A surface of glycine-rich loops and exposed hydrophobic side chains poses a mixed chemical problem: a binder has to cover nonpolar groups while finding hydrogen-bond partners where there is little but backbone. The target here, a DUF4136 domain-containing protein from the Chryseobacterium group, presents such a site to a 63-residue minibinder. All structures and binding outcomes below are computer predictions, not measurements.

Target sequence: MKKLLYFLFLVSLISCSTVQNYTSNELNPEYYREKNLTFQTGAQIINMEGAYVGNVAQPDFKETFAAAVLEMAEETKLNLKTGSYPDSNIDVKVLEANWDFKLSSAELITKINFHTSFGNYETVGKFKNAGGGSERKNLKNSFKNAIYNFLMEYQKRK

Starting binder: GRFELSDEDREIARRVFEEAESNEDGSVSKELVNPAFDVIRRYFGDDVEPSNFMMYVLLLLAQ

In silico complex, binder last:
């Protein structure tokens, strides 16, 4: 009886789909219309406690962040780019990347510093997954959430 | 080979599930997560995805 219950629970977990945790319609397109934001991923300090799942297959953080920026640029229609100095104007440092494992879900939590001419913006990205996907996709989606949170704060400036 | 679940490995999987079930937010301590992934990799292979953690724990306990 308990084994059957566990099996039925497992089947339901496998069937679950994931949803990204950001909305682009809260971004102010007027504010960003004339802004060129070019992100450069710099050196990173990584704390991967609790999510030690195979350092051999860890995604390239710089490449994955660039993919997140470009995907958001396409989705939001904002002028977001990746690049290097002197073309870049935002320096990015991934400070932490940690999994939070729970009974029915796993959440990848990233902490990112965006260094701009107006100062530093430290944001948290979250992506909750009930199963499936890949480490690269989970990381990219967590990065997209952190970038979104940065843009929500950055657009408050005048 | 490395395909029988030892009593020690089974106990690790059991503690993970019990801790998750007993905590109000379903959380598992980091002290259990790392050894649990070592067990999971021994049984399911090195290419496991982290987002499937609890699914693997439940599969181990279903034996």
């Amino acid at each position: 009886m308990k084994k059957l219950l566990y099996f039925l629970f497992l089947v339901s977990l496998i069937s679950c789909s994931t949803v990204q945790n950001y909305t682009s319609n809260e971004l102010n397109p007027e504010y960003y219309r004339e802004k060129n934001l070019t992100f450069q991923t710099g050196a990173q300090i990584i704390n991967m406690e609790g999510a030690y799942v195979g350092n051999v297959a860890q995604p390239d953080f710089k490449e994955t962040f660039a993919a997140a920026v470009l995907e958001m640029a396409e989705e939001t229609k904002l002028n977001l780019k990746t690049g290097s100095y002197p073309d870049s104007n935002i320096d990015v440092k991934v400070l932490e990347a940690n999994w939070d494992f729970k009974l029915s879900s796993a959440e990848l939590i990233t902490k990112i510093n965006f260094h701009t001419s107006f100062g530093n913006y430290e944001t948290v990205g979250k992506f909750k997954n009930a199963g499936g996907g890949s480490e690269r996709k989970n990381l990219k989606n967590s990065f997209k959430n952190a970038i979104y949170n940065f843009l929500m704060e950055y657009q408050k400036r005048k | 080979g490395r395909f029988e679940l030892s009593d020690e490995d089974r106990e690790i999987a059991r503690r993970v599930f019990e801790e998750a079930e007993s905590n109000e937010d379903g959380s598992v301590s980091k002290e259990l997560v790392n050894p649990a992934f070592d067990v999971i990799r021994r049984y399911f292979g090195d290419d496991v995805e982290p987002s499937n953690f609890m699914m693997y724990v439940l599969l181990l306990l279903a034996q």

At the start, binder F17, A20 and M54 surround target L103, while binder V33, F37, P50 and F53 meet target F101. The binder loop at 49–52 lies along target W99 and G132–E135. Every change is to the binder, and each candidate is built from and compared with the current lead, initially this starting design.

## Candidate 1

With K30->D, V33->M and R41->W, the candidate ranks lower and is dropped. In the lead, K30 and V33 rest against target G50, V33 also meets target F101, and R41 grazes target Y52 and V53. The variant has no reliable pose, so charge reversal and added bulk cannot be told apart as causes.

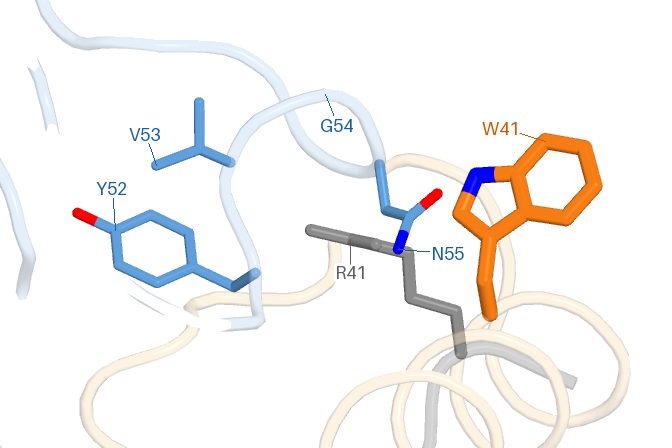
R41->W near target Y52, V53 and N55, with the old side chain gray, the new one orange and target residues blue. Here and below, any dashes link polar atoms that lie close in one sampled model; the discussion ignores those that don't recur across predictions.

## Candidate 2

F17->Y leaves the ranking about the same, and the lead stays. The helix 1 phenylalanine lies against target L103. Tyrosine retains the ring, which may explain the tolerance, though the variant's placement is uncertain.

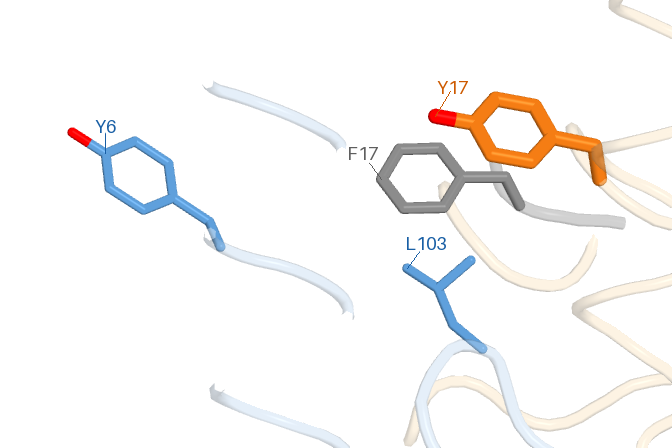
F17->Y beside target Y6 and L103.

## Candidate 3

M54->L gives a poorer predicted binder and is not kept. M54, in helix 3, contacts target L103. A shorter, branched side chain may fit less well than flexible methionine, but no dependable pose confirms this.

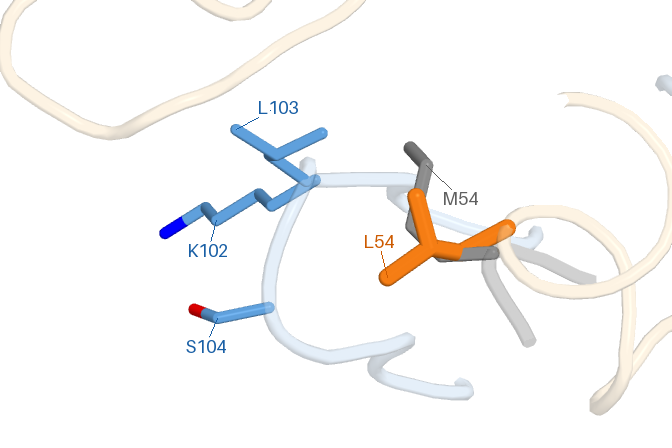
M54->L with target K102, L103 and S104.

## Candidate 4

D25->E, N34->P and N52->L together improve the modelled interface, and all three carry forward. L52 trades a hydrogen bond to the target G132 backbone for packing against target G131. Position 25 loses its salt bridge and hydrogen bond to target K102, and P34 makes no lasting contact.

Elsewhere, binder S27 gains a hydrogen bond to target D100 and binder V28 settles against target F101, while binder G26 and E49 lose hydrogen bonds to the backbone of target L103 and E135. E49 also leaves the like charge of E135. The benefit cannot be assigned to one change.

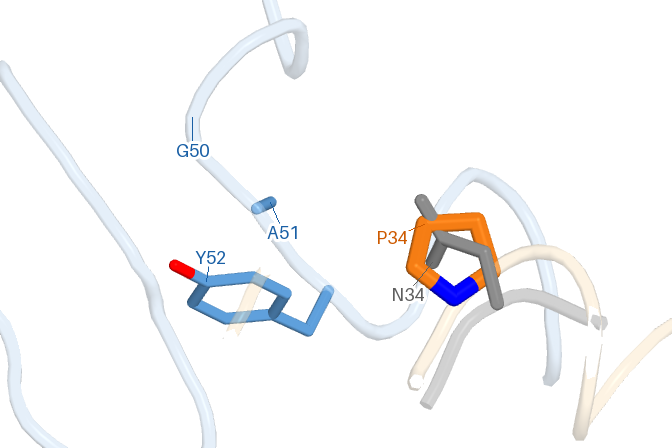
N34->P near target G50, A51 and Y52.

## Candidate 5

V33->M alone is expected to be a much weaker binder and is rejected. V33 sits in helix 2 against target F101, and the variant cannot be placed with confidence. The space probably suits a compact side chain better than a long one.

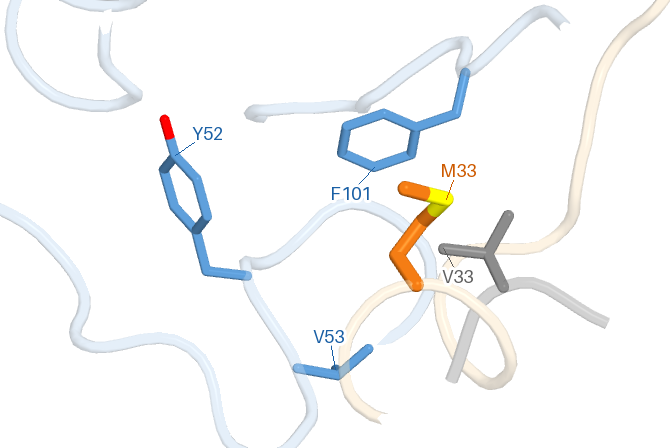
V33->M with target Y52, V53 and F101.

## Candidate 6

After P34->D and L58->M the modelled interface deteriorates, so neither is retained. Position 34 has no persistent target contact either way. In helix 3, M58 loses the contact L58 made with target L10, outside the main site. That loss or the removal of proline could be responsible.

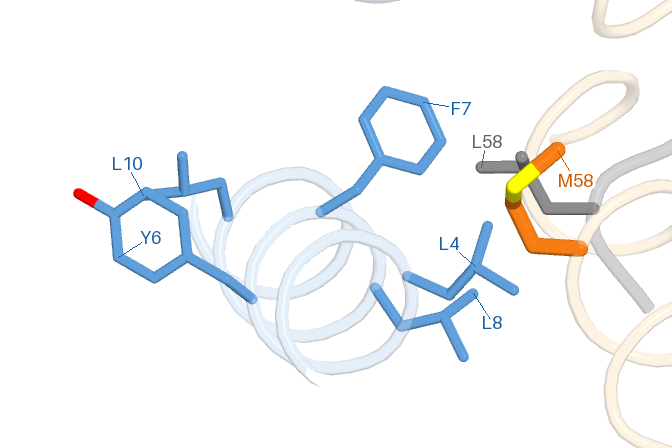
L58->M near target Y6, F7 and L10.

## Candidate 7

The combination of F17->Y, E25->P, K30->L and F53->W ranks far lower, and the lead stands. In the lead, F17 touches target Y6 and L103, F53 meets target F101, and the other two make little or no contact. No trustworthy pose emerges. F17->Y was neutral earlier, which casts suspicion on the remaining changes, including the larger ring at 53.

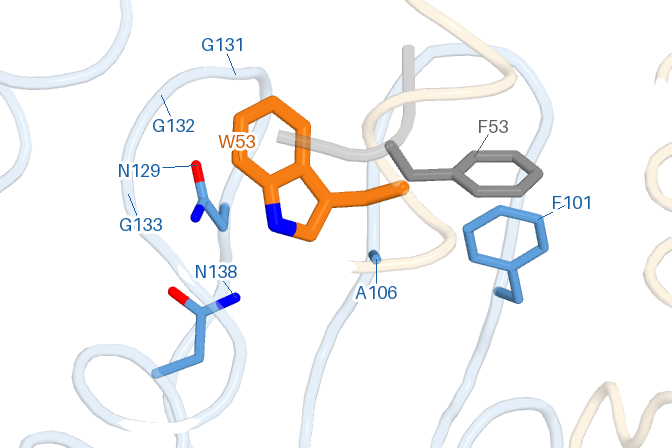
F53->W among target F101, A106, N129 and G131–G133.

## Candidate 8

R41->V with D46->P yields a better predicted binder, which becomes the current lead. R41 had only brushed target V53, and D46 had no stable contact. Both replacements lightly touch target V56, and binder E49 gains a hydrogen bond to the target G133 backbone. Small nonpolar groups plausibly suit this valine patch better than charges, and proline may stiffen the loop.

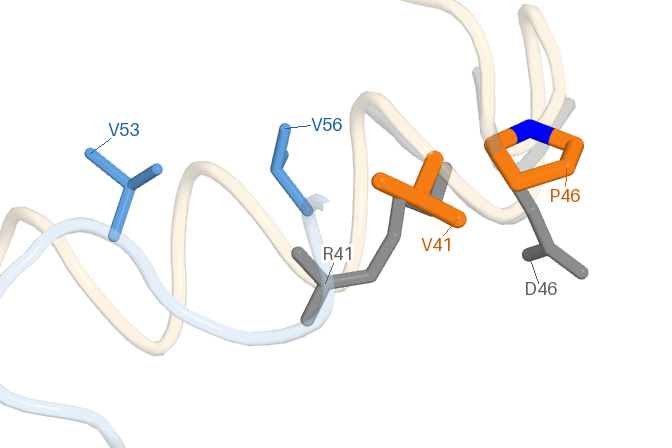
R41->V and D46->P near target V53 and V56.

## Candidate 9

A20->K, D38->K, P50->L and L52->F produce a much poorer predicted binder, which is discarded. All four replace contacting residues: A20 against target L103, D38 hydrogen-bonded to target N55, P50 against target V56, W99 and E135, and L52 along target G131 and G132. Each replacement is larger, so crowding is possible, but the pose is too uncertain to tell.

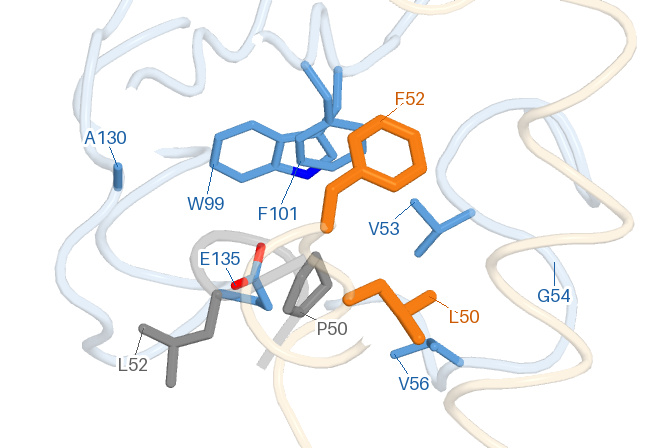
P50->L and L52->F laid onto the earlier design's pose, near target V56, W99, F101 and E135.

## Candidate 10

With E49->K, the modelled interface deteriorates sharply, and glutamate stays. The lead's E49 hydrogen-bonds to the target G133 backbone, whereas the variant finds no convincing pose. Although lysine might seem to complement target E135, it cannot accept a hydrogen bond through its side chain, which may matter more.

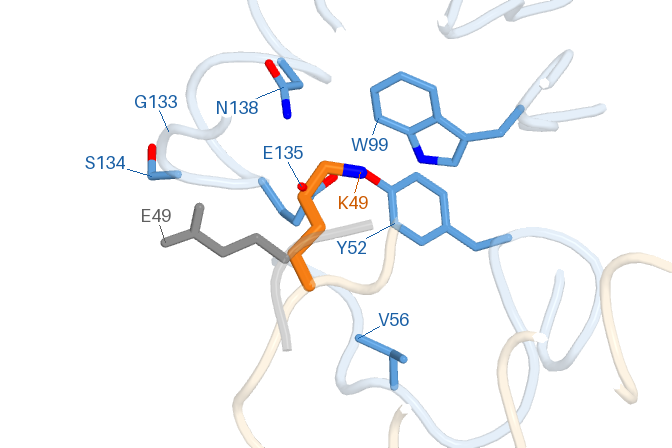
E49->K laid onto the earlier design's pose, near target G133, S134, E135 and N138.

## Candidate 11

E49->D ranks higher and is adopted. Aspartate keeps the hydrogen bond to target G133, adds one to target N138, and nestles against target G132–S134. Binder V41 now packs against target V56, and binder P46 forms a backbone hydrogen bond with target A57. The shorter acid apparently lets the loop sit closer, outweighing its proximity to the like charge of target E135.

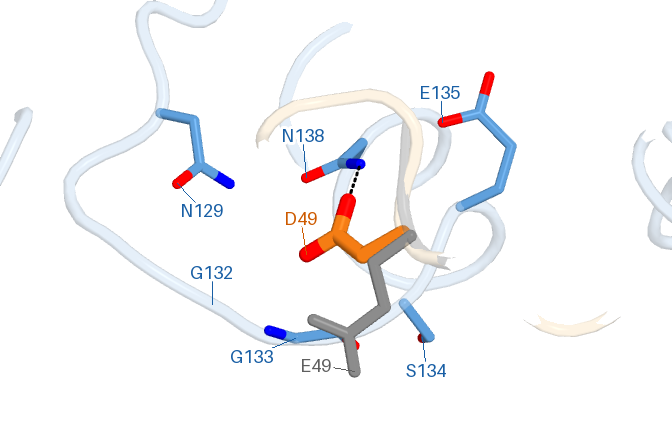
E49->D with target G132–E135 and N138, the old binder laid onto the new pose.

## Candidate 12

The pair P50->I and L52->N is expected to be a weaker binder and is set aside. I50 still meets target V56, W99 and E135 but exchanges target V53 for F101. N52, like the leucine in this lead, only skims the target's glycine loop. Binder V41 loses target N55 and V56, and binder P46 loses its bond to target A57, suggesting that P50 helps position the preceding segment.

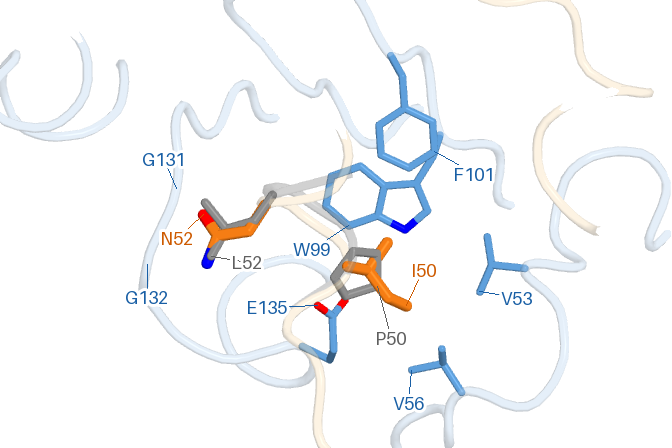
P50->I and L52->N with target V56, W99, F101, G131 and G132.

## Candidate 13

K30->H, F37->W, S51->A and M54->Y rank far lower as a set, and none is kept. The lead's F37 covers target V53, V56 and F101, S51 touches target W99 and hydrogen-bonds to target N129, and M54 meets target L103. K30 is peripheral. Bulkier rings and a lost hydroxyl are both plausible costs, unresolved without a reliable pose.

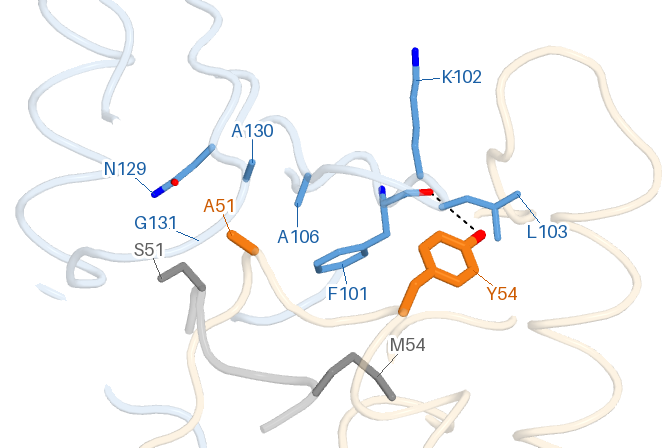
S51->A and M54->Y near target F101, L103 and N129.

## Candidate 14

D49->E, L59->K and A62->D make a far poorer predicted binder, leaving the lead in place. Glutamate only grazes target G132 and G133, without aspartate's hydrogen bonds. Binder F37, D38 and V41 also lose contacts with target V53, N55 and V56, respectively. This agrees with candidate 11, although the two new charges in helix 3, neither in steady contact with the target, may contribute.

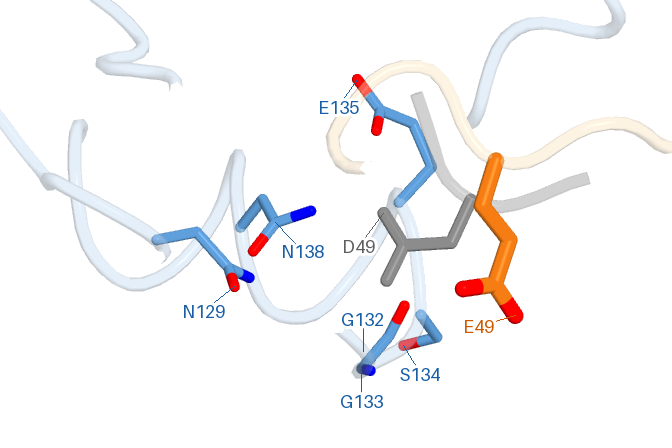
D49->E beside target G132–E135 and N138.

## Candidate 15

The modelled interface improves with E18->D, E19->G, G26->F and F44->L, and all four enter the lead. Only position 26 engages the target: glycine had brushed target F101 and K102, whereas phenylalanine lies against target L103 and restores the backbone hydrogen bond to it. Binder S51 gains a bond to the target G132 backbone and binder L52 contacts target G131, while binder S27 loses its bond to target D100. Better coverage of L103 is a likely explanation, though F26 is not tested alone.

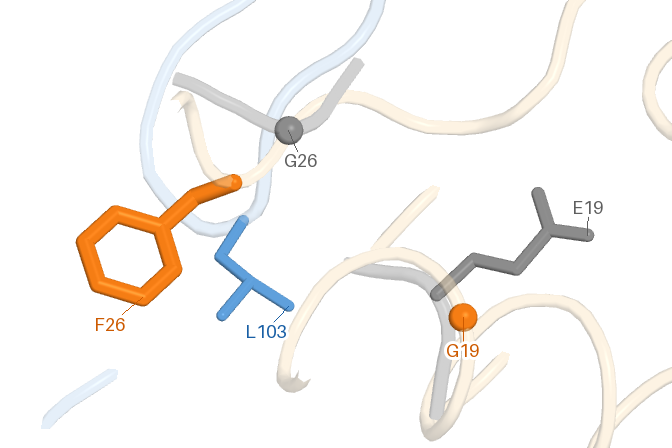
G26->F and E19->G with target L103, the old binder laid onto the new pose.

## Candidate 16

E21->V, V33->M and S51->A give what is expected to be a much weaker binder, and are not retained. Positions 21 and 33 still touch target L103 and F101, respectively, but A51 lacks serine's bond to target G132. Binder D38 loses packing with target N55, and binder D49 loses its contact with target G132 and its bond to the target S134 backbone. Methionine at 33 was costly before and may be again.

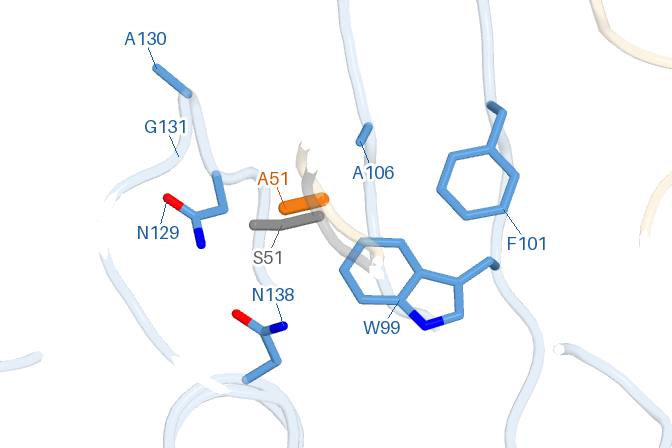
S51->A among target W99, F101, N129 and N138.

## Candidate 17

On its own, S51->A ranks lower, so serine remains. Alanine preserves contact with target W99 and N129, but without a hydroxyl the bond to target G132 disappears. Binder D38 and D49 also lose contacts with target N55 and G132, respectively, though binder V28 gains target K102. The hydroxyl appears to help anchor the loop. The drop is smaller than in candidate 16, implicating the other changes there too.

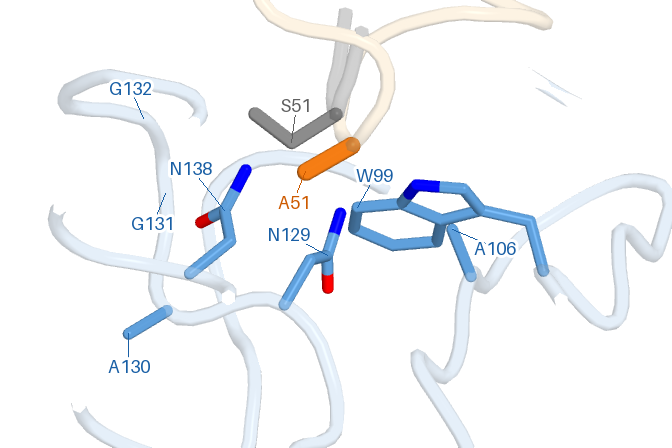
S51->A with target W99, N129, G131 and G132.

## Candidate 18

F37->E causes the modelled interface to deteriorate greatly and is rejected. Contacts with target V53, V56 and F101 give way to a hydrogen bond to the target G54 backbone. Binder D38 and V41 lose contacts with target N55 and V56 as well. The polar bond seems poor compensation for placing a charge in this hydrophobic patch.

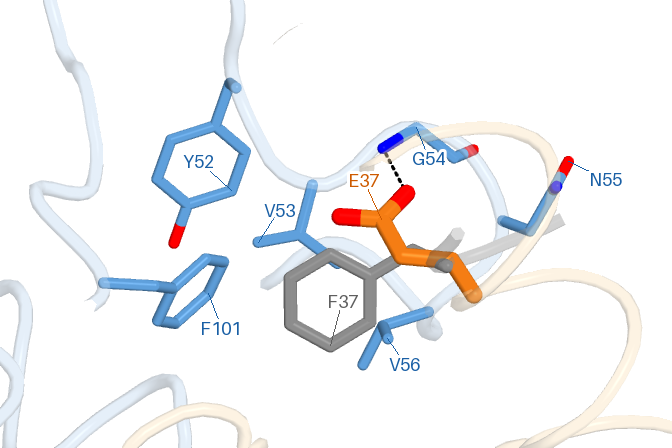
F37->E among target V53–V56 and F101.

## Candidate 19

L52->G is a much poorer predicted binder, and leucine is kept. Packing along target G131 and G132 vanishes and the pose shifts, leaving glycine in faint contact with target F101–A106. Binder D38, D49 and P50 lose contacts too. Removing the side chain and freeing the backbone probably unsettles the loop.

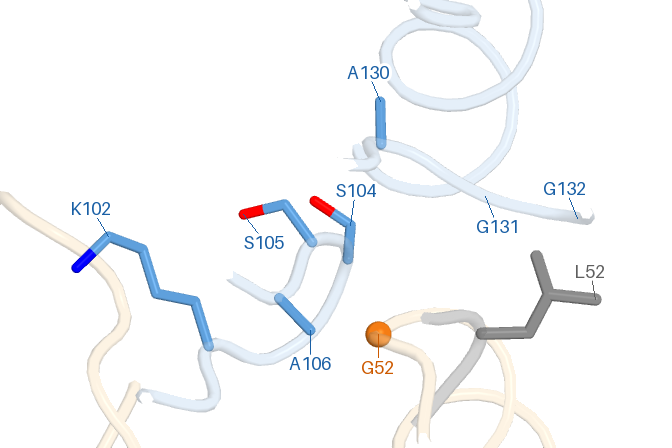
L52->G near target K102, A106, G131 and G132.

## What the predictions favor

The best design overall is candidate 15, which combines its changes with those of candidates 4, 8 and 11. It ranks far higher than the start and has a confidently predicted interface.

Final binder: GRFELSDEDREIARRVFDGAESNEEFSVSKELVPPAFDVIVRYLGPDVDPSLFMMYVLLLLAQ

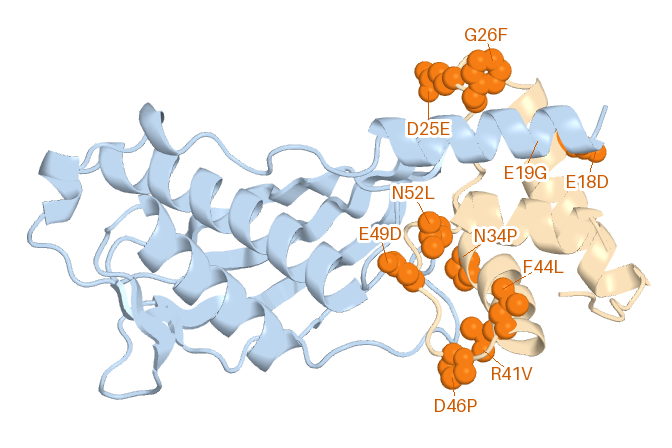
The final complex, with the target pale blue, the binder pale orange and side chains that differ from the start as orange spheres.

The predictions favor nonpolar cover for the target's hydrophobic residues. Binder F37 spans target V53, V56 and F101, supported by compact V33 and by V41, P50 and F53. Binder F17, A20, F26 and flexible M54 surround target L103. Backbone hydrogen bonds link binder 26, 28 and 46 to target L103, F101 and A57, and binder D38 bonds to target N55.

Along the target's G131–S134 loop, the preference is for a short acid at binder 49, a small hydroxyl at 51 and a side chain such as leucine at 52. The models argue against lysine at 49, alanine at 51, glycine at 52, an acid at 37, methionine at 33 and leucine at 54. Larger rings at 37 and 53 and replacements for P50 also look unpromising, but are tested only alongside other changes.